Designing a minibinder against a YmaF family protein

The target is a YmaF family protein from Sporomusaceae, or possibly one domain of it.

Target sequence: MSVEEDRKKKKGSPTSPERDSRNHNHTFLAMTDVAKCHQHNIVGTTSPAIYADNTHVHKINVRTSYDPKDGAAHWHLVDVTTGPAIEVPGDEHTHYFFGETSYDVGHRHCFDNITASVPDLDEDDDDC

Starting minibinder, 89 residues: QYYIYPTEFVIDGDTLTATVYDKDGNVVDELETPADGFKLSKISEKEAERLLKKIKPKAEFIQAFVFNNYLWVIYRDGDQLKKKSLHLQ

The site spans several target strands and their neighboring loops. It offers hydrophobic side chains such as L29, V43 and I114, polar ones such as N41, T45 and S117, and the charges of R63 and E92. All structures and binding outcomes here are computed predictions, not laboratory measurements.

Each variant is made from the best design so far, called the template, and compared with it. Changes are always in the binder.

Q: What happens with F9W and G37H? Strand residue F9 rests against target L29, while loop residue G37 grazes target A116 and S117.

A: Predicted affinity is lower, and the template stays. The variant cannot be placed reliably on the target, so crowding by the larger side chains is only a guess.

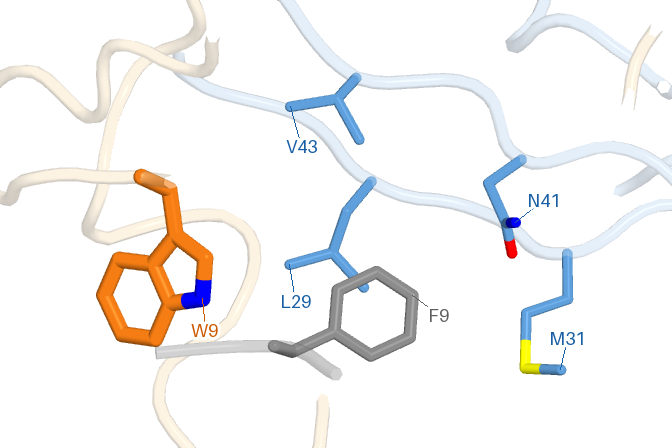
F9W overlaid on the template's pose, with the old side chain gray, the new one orange, and target L29, M31, N41 and V43 blue. The close-ups each come from a single predicted structure, whose polar contacts are dashed; the discussion ignores those that don't recur across predictions.

Q: How about Y5H, D29E and K39R? Loop residues Y5 and K39 meet the target, the first at D67 and P68, the second through a salt bridge to E92. Strand residue D29 pairs with target R63 and hydrogen-bonds to the backbone of target Y66.

A: This variant ranks lower, with no dependable binding geometry. D29E and K39R preserve charge, so side-chain reach may matter, or the tyrosine may be missed.

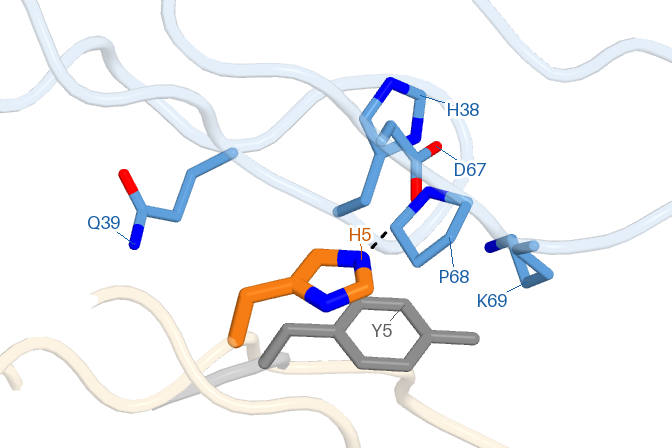
Y5H beside target Q39, D67 and P68.

Q: What do T33W, N68Y and W72G do? Strand residue T33 touches target V43 and G44 and hydrogen-bonds to target T45. Loop residue N68 hydrogen-bonds to target S117, and strand residue W72 contacts target N113.

A: They lower predicted affinity and leave the complex uncertain. Replacing small hydrogen-bonding groups with rings could be costly, as could putting a flexible glycine in a strand.

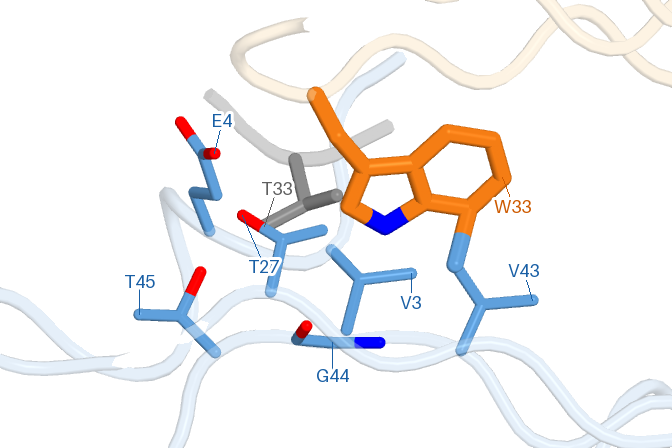
T33W near target T27, V43, G44 and T45.

Q: Suppose we try T33P and F38A? T33 holds that hydrogen bond to target T45, and loop residue F38 covers target T27, L29 and A116.

A: The ranking is far lower, and no clear placement emerges. Proline lacks threonine's hydroxyl and backbone NH, while alanine gives up a ring; either loss might contribute.

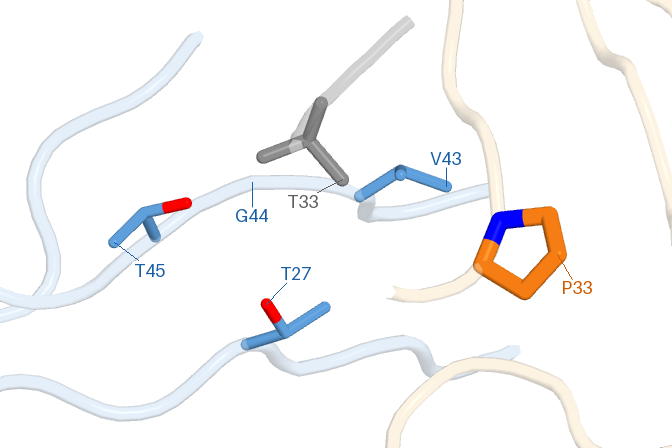
T33P overlaid on the template's pose near target V43, G44 and T45.

Q: Where do F9Y and V20L lead? F9 contacts target L29, and strand residue V20 only brushes target S65 and Y66.

A: To lower predicted affinity, without trustworthy new contacts. Perhaps a hydroxyl is unwelcome beside the target's leucine, or the new leucine has an awkward shape for position 20.

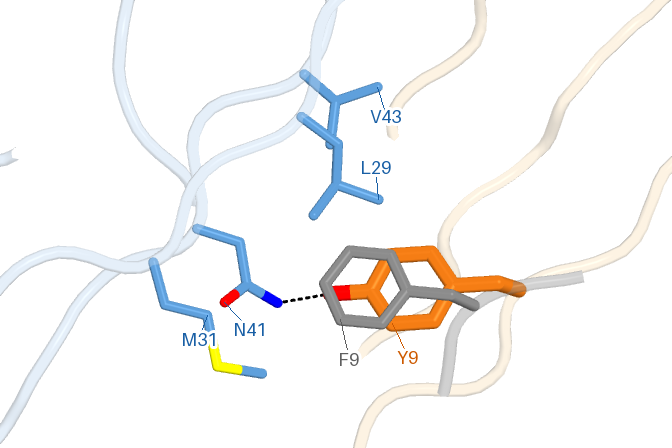
F9Y among target L29, M31, N41 and V43.

Q: What if D29F accompanies N68Y? D29 bonds with target R63 and Y66, and N68 with target S117.

A: Predicted affinity is much lower. The arrangement is unresolved, but phenylalanine cannot form a salt bridge, a plausible part of the cost.

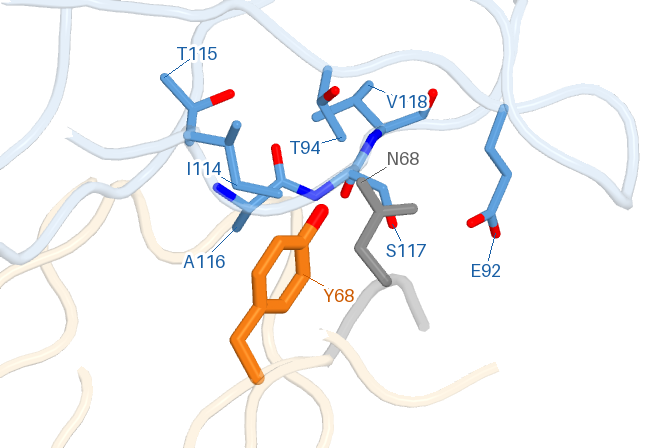
N68Y overlaid on the template's pose near target E92, A116 and S117.

Q: How do F9M, D29A and F67H fare? F9 meets target L29, D29 pairs with target R63, and strand residue F67 lies along target I114, T115 and A116.

A: The variant ranks far lower and has no convincing placement. Removing the acid while making a hydrophobic contact more polar may weaken separate parts of the interface.

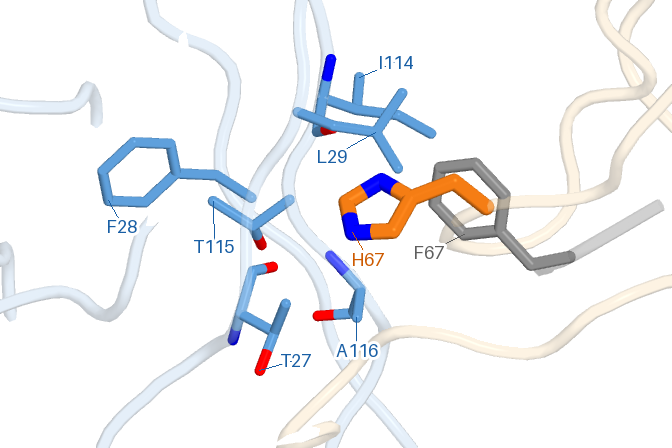
F67H overlaid on the template's pose near target I114, T115 and A116.

Q: What comes of V28I and K83I? Both sit in strands, V28 against target P68 and K83 against target M31.

A: Predicted affinity is higher, and this becomes the template. I28 keeps the contact with target P68, while I83 only skims target M31 and N113. Binder Y5 gains a hydrogen bond to target D67, and binder T33 one to the backbone of target T45, although other contacts lapse, including binder N68's hydrogen bond to target S117. Isoleucine plausibly suits the nonpolar proline and methionine, but the benefit could also be indirect.

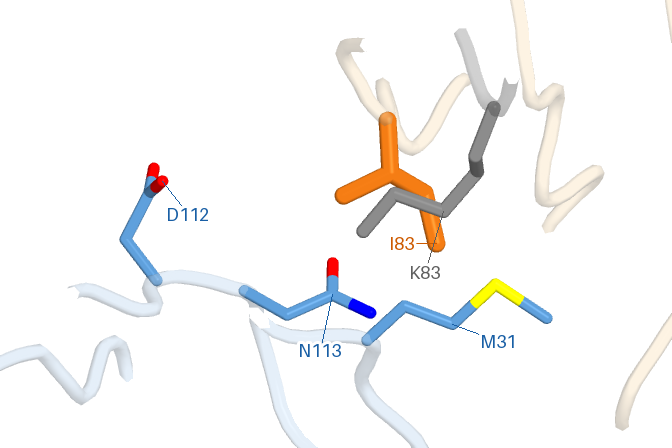
K83I beside target M31, D112 and N113.

Q: And D29N, L31K and S85D, all in strands? D29 pairs with target R63, L31 lies against target V43 and S65, and S85 hydrogen-bonds to target N113 while touching target I114.

A: These rank far lower, leaving the geometry in doubt. Likely liabilities include neutralizing the arginine's partner and putting charges beside hydrophobic residues.

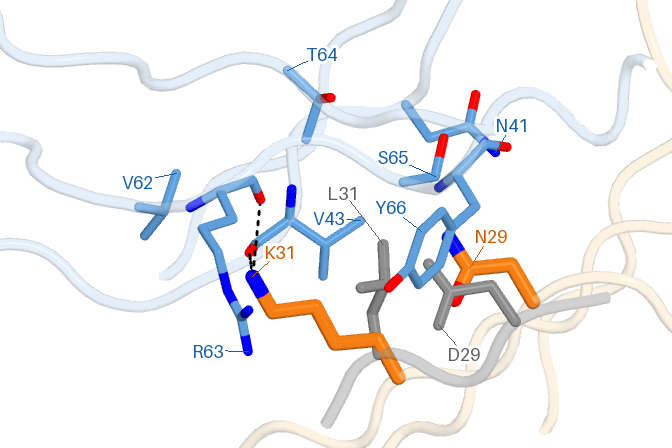
L31K and D29N near target V43, R63, S65 and Y66.

Q: What follows from E30T and H87F? These strand residues have a glancing contact with target R63 and a closer one with target P89, respectively.

A: Predicted affinity is far lower. With no reliable complex, contacts cannot explain why or single out either change.

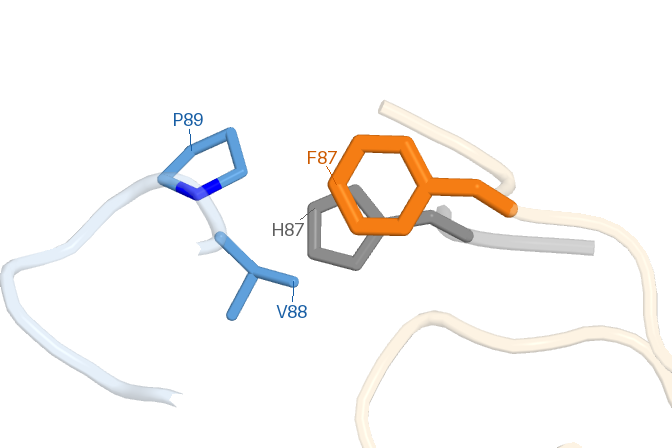
H87F beside target V88 and P89.

Q: How about F38Q, F61L, F67L and Y70V? F38 now touches target T27 and A116. In the strands, F67 meets target L29 and A116, Y70 meets target I114, and F61 has no consistent target partner.

A: The variant ranks higher and takes over as template. Q38 lightly brushes the target around T27 and A116, L67 meets target T27, V70 meets target A116 and S117, and L61 stays out of contact. Binder W72 leaves target N113 and gains target F28 and A116, while binder Q80 reaches target V34. Smaller side chains may let the surfaces settle together differently.

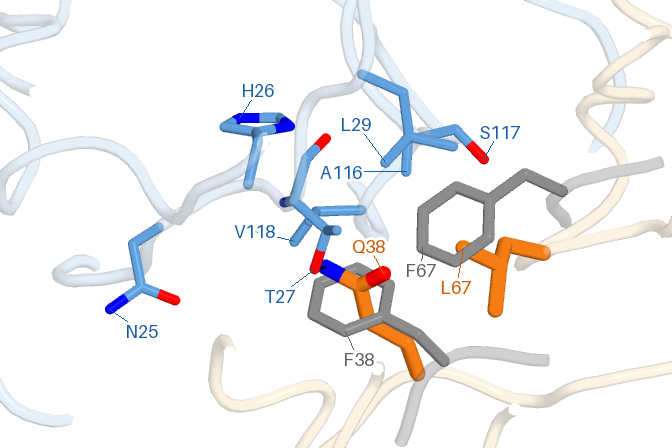
F38Q and F67L near target T27, L29 and A116.

Q: What do we get from Q1N, L16W, T33R and L81N? Terminal Q1 has no lasting target contact. In the strands, L16 touches target L29, T33 hydrogen-bonds to target T45, and L81 touches target M31 while its backbone bonds to target Q39.

A: A much lower ranking. W16 contacts target V43 and G44 instead, R33 loses the bonds to target T45, and N81 keeps only its backbone bond. Those lost hydrogen bonds and leucine contacts probably matter more than N1, which still has no partner.

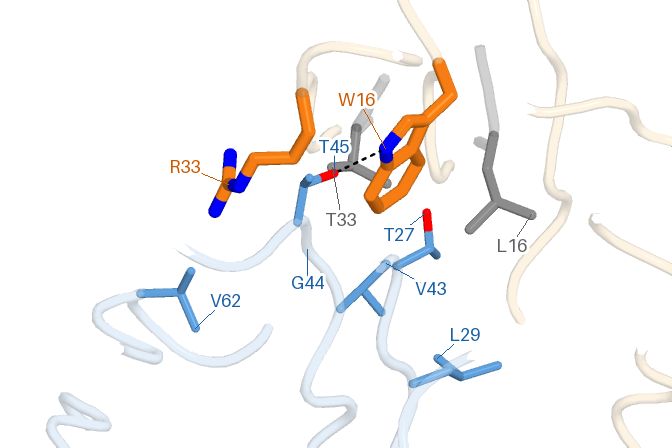
T33R and L16W near target L29, V43, G44 and T45.

Q: What about L16Q with L81H, replacing the leucines against target L29 and M31?

A: Predicted affinity comes out far lower, and the binder's position is unclear. More polar side chains presumably match these greasy partners poorly.

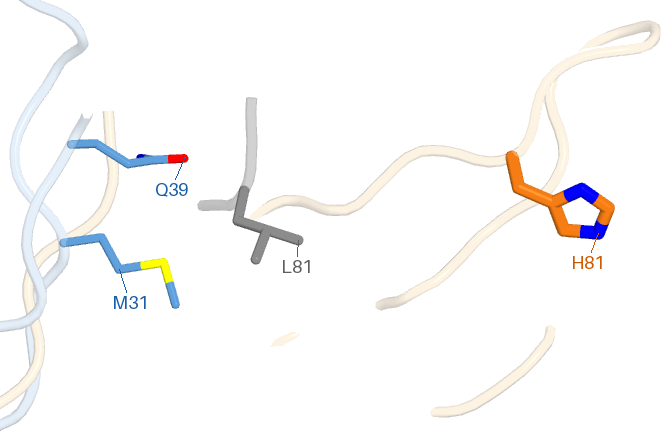
L81H overlaid on the template's pose beside target M31 and Q39.

Q: Suppose W72F is paired with H87F? W72 now contacts target F28, L29, T115 and A116, and H87 contacts target V88.

A: The pair ranks higher and is carried forward. F72 retains target L29 and A116, while F87 spans target V88, T94 and I114. Binder N69 also gains contact with target E92 and a backbone hydrogen bond to target S117. Phenylalanine seems suited to the largely nonpolar patch at position 87, yet H87F also appears in a far lower-ranked variant, so its companions or the template apparently matter.

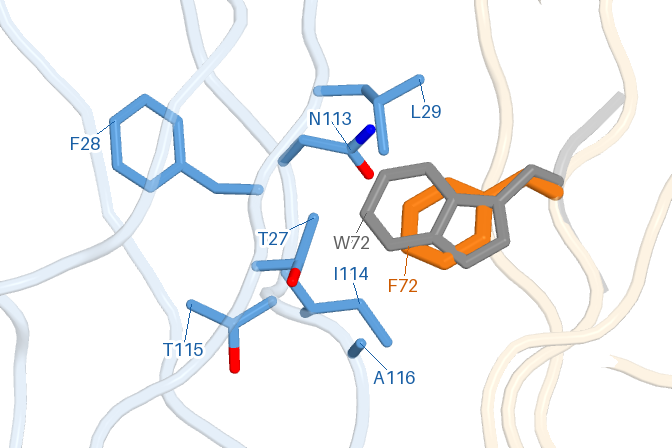
W72F near target F28, L29, T115 and A116.

Q: What happens with F9H, L16K and V20F? F9 and L16 share target L29, and V20 grazes target N41 and S65.

A: The variant ranks far lower, with no credible bound arrangement. Polarity and charge around the target's leucine are likely unfavorable, and F20 may be too bulky.

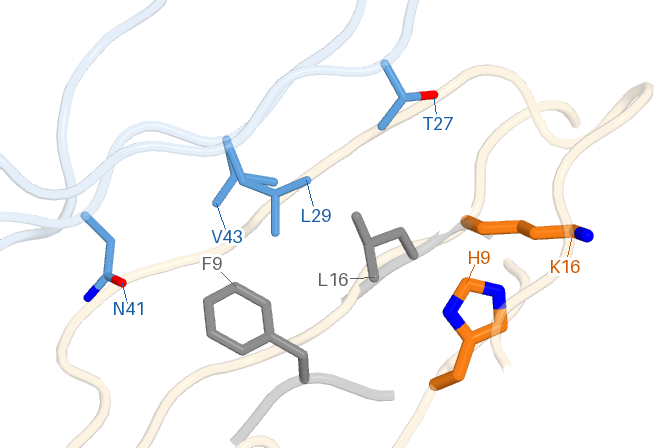
F9H and L16K overlaid on the template's pose near target L29, N41 and V43.

Q: Where do A18G, D29E, T33I and Q38F take us? Strand residue A18 skims target V43, D29 pairs with target R63, T33 hydrogen-bonds to target T45, and Q38 touches target T27.

A: Predicted affinity is much lower. G18 loses contact, E29 keeps the bond to target Y66 but not the salt bridge, and I33 touches target V43 without bonding to target T45. F38 covers target T27 and A116, while binder N69 loses its recent gains. The missing polar interactions offer a reasonable explanation: equal charge does not guarantee the same salt bridge.

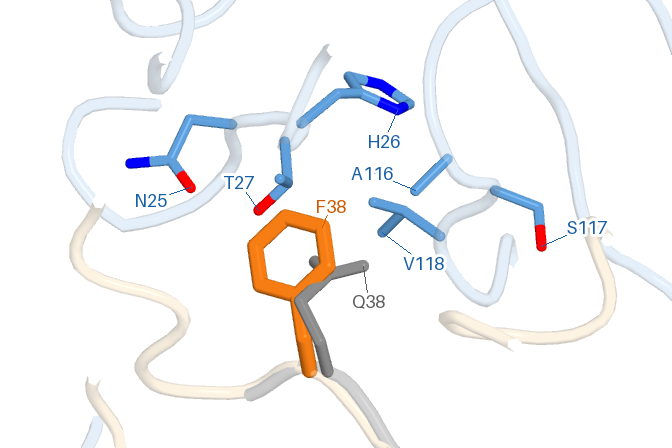
Q38F near target T27, A116 and S117.

Q: How do I4V, L16V, L31I and P34L fare? Loop residue I4 currently has no stable target contact. L16 meets target L29, L31 meets target V43 and S65, and strand residue P34 bonds through its backbone to target T45.

A: They rank far lower. V4 reaches target Q39, and I31 and L34 preserve the old contacts, but V16 loses target L29 and binder N69 loses target E92. Valine may be too short at position 16, though these modest differences hardly explain so large a drop.

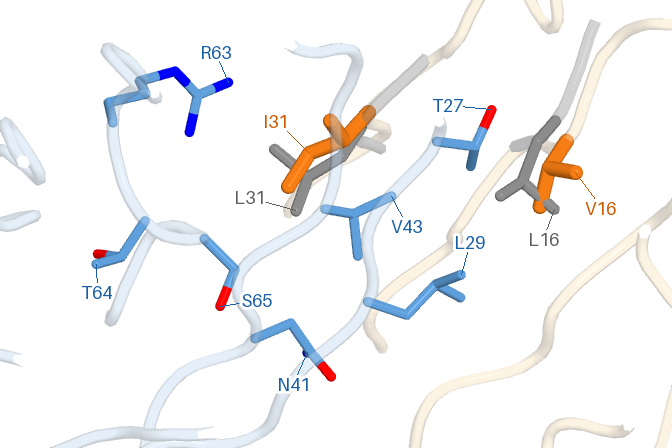
L31I and L16V near target L29, V43 and S65.

Q: What of T7L, P34S and N68D? Strand residue T7 hydrogen-bonds to target N41, P34's backbone to target T45, and N68 to the backbone of target S117.

A: Far lower predicted affinity results. L7 touches target N41 without a hydrogen bond, S34 keeps the backbone bond, and D68 scarcely reaches target S117. Binder L81 also loses its bond to target Q39. Lost hydrogen bonds are a likely cause, and target E92 may repel the new acid.

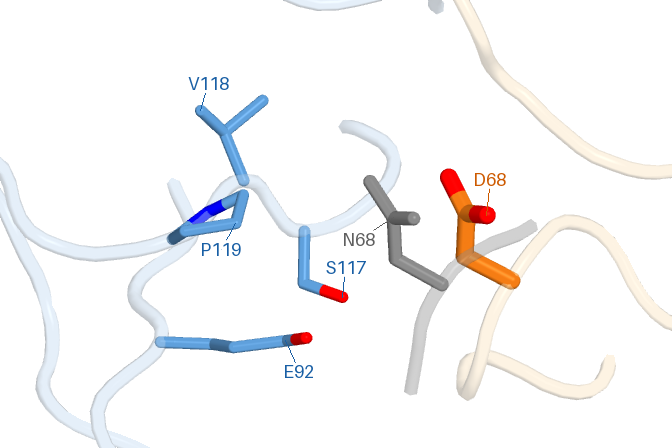
N68D near target E92, S117 and V118.

Q: What do P6Y, V20I and D36P bring? Neither P6, in a strand, nor D36, in a loop, has a regular target partner, and V20 grazes target N41 and S65.

A: Predicted affinity is higher, making this the template. I20 rests firmly against target N41 and S65, while Y6 and P36 remain without partners. Isoleucine may fill a gap while keeping valine's strand-friendly branching, which leucine and phenylalanine lack, but the other changes could help through the fold.

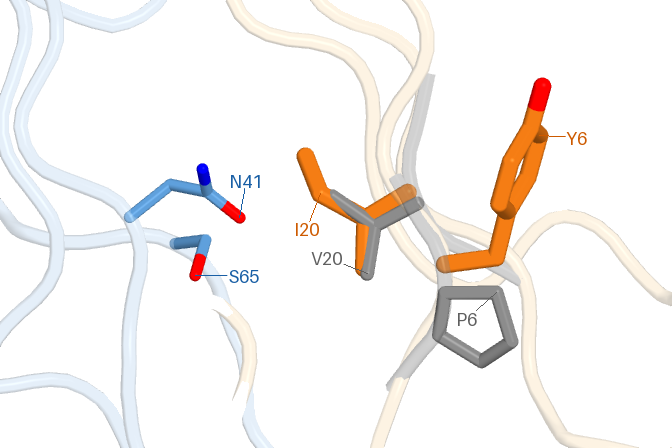
V20I and P6Y with target N41 and S65.

This variant is the best overall, with predicted affinity far higher than the start and a confidently modelled interface. It carries P6Y, V20I, V28I, D36P, F38Q, F61L, F67L, Y70V, W72F, K83I and H87F.

Final sequence: QYYIYYTEFVIDGDTLTATIYDKDGNVIDELETPAPGQKLSKISEKEAERLLKKIKPKAELIQAFVLNNVLFVIYRDGDQLKIKSLFLQ

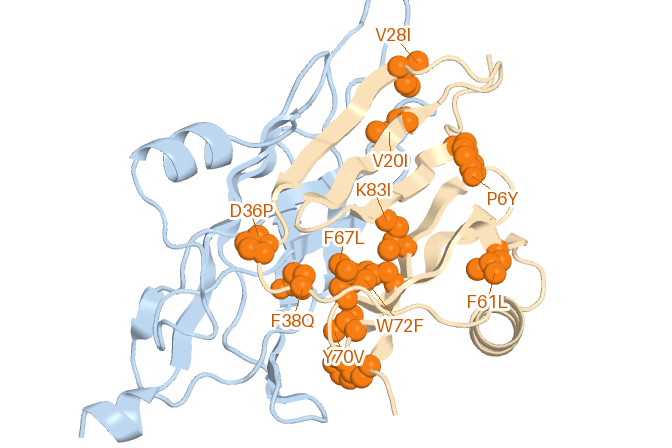
The final complex, with the target pale blue, the binder pale orange and side chains that differ from the start as orange spheres.

Since every variant combines changes, what this target wants at each position is an inference. The predictions favor a hydrophobic center, with binder F9, L16, F65, F72, L81 and I83 covering target L29 and M31. Around it they favor aliphatic residues at binder positions 20, 28, 31, 67 and 70, glutamine at 38, and, alongside F72, phenylalanine at 87.

They also favor short polar side chains with specific partners: binder D29 for target R63 and Y66, binder T33 for target T45, binder T7 for target N41, and binder N68 and N69 for the region of target S117 and E92. They disfavor replacing those hydrogen-bonding groups at 7, 29, 33 and 68, even with close relatives, putting polar or charged residues into the hydrophobic center, and enlarging binder positions 9, 16 or 33.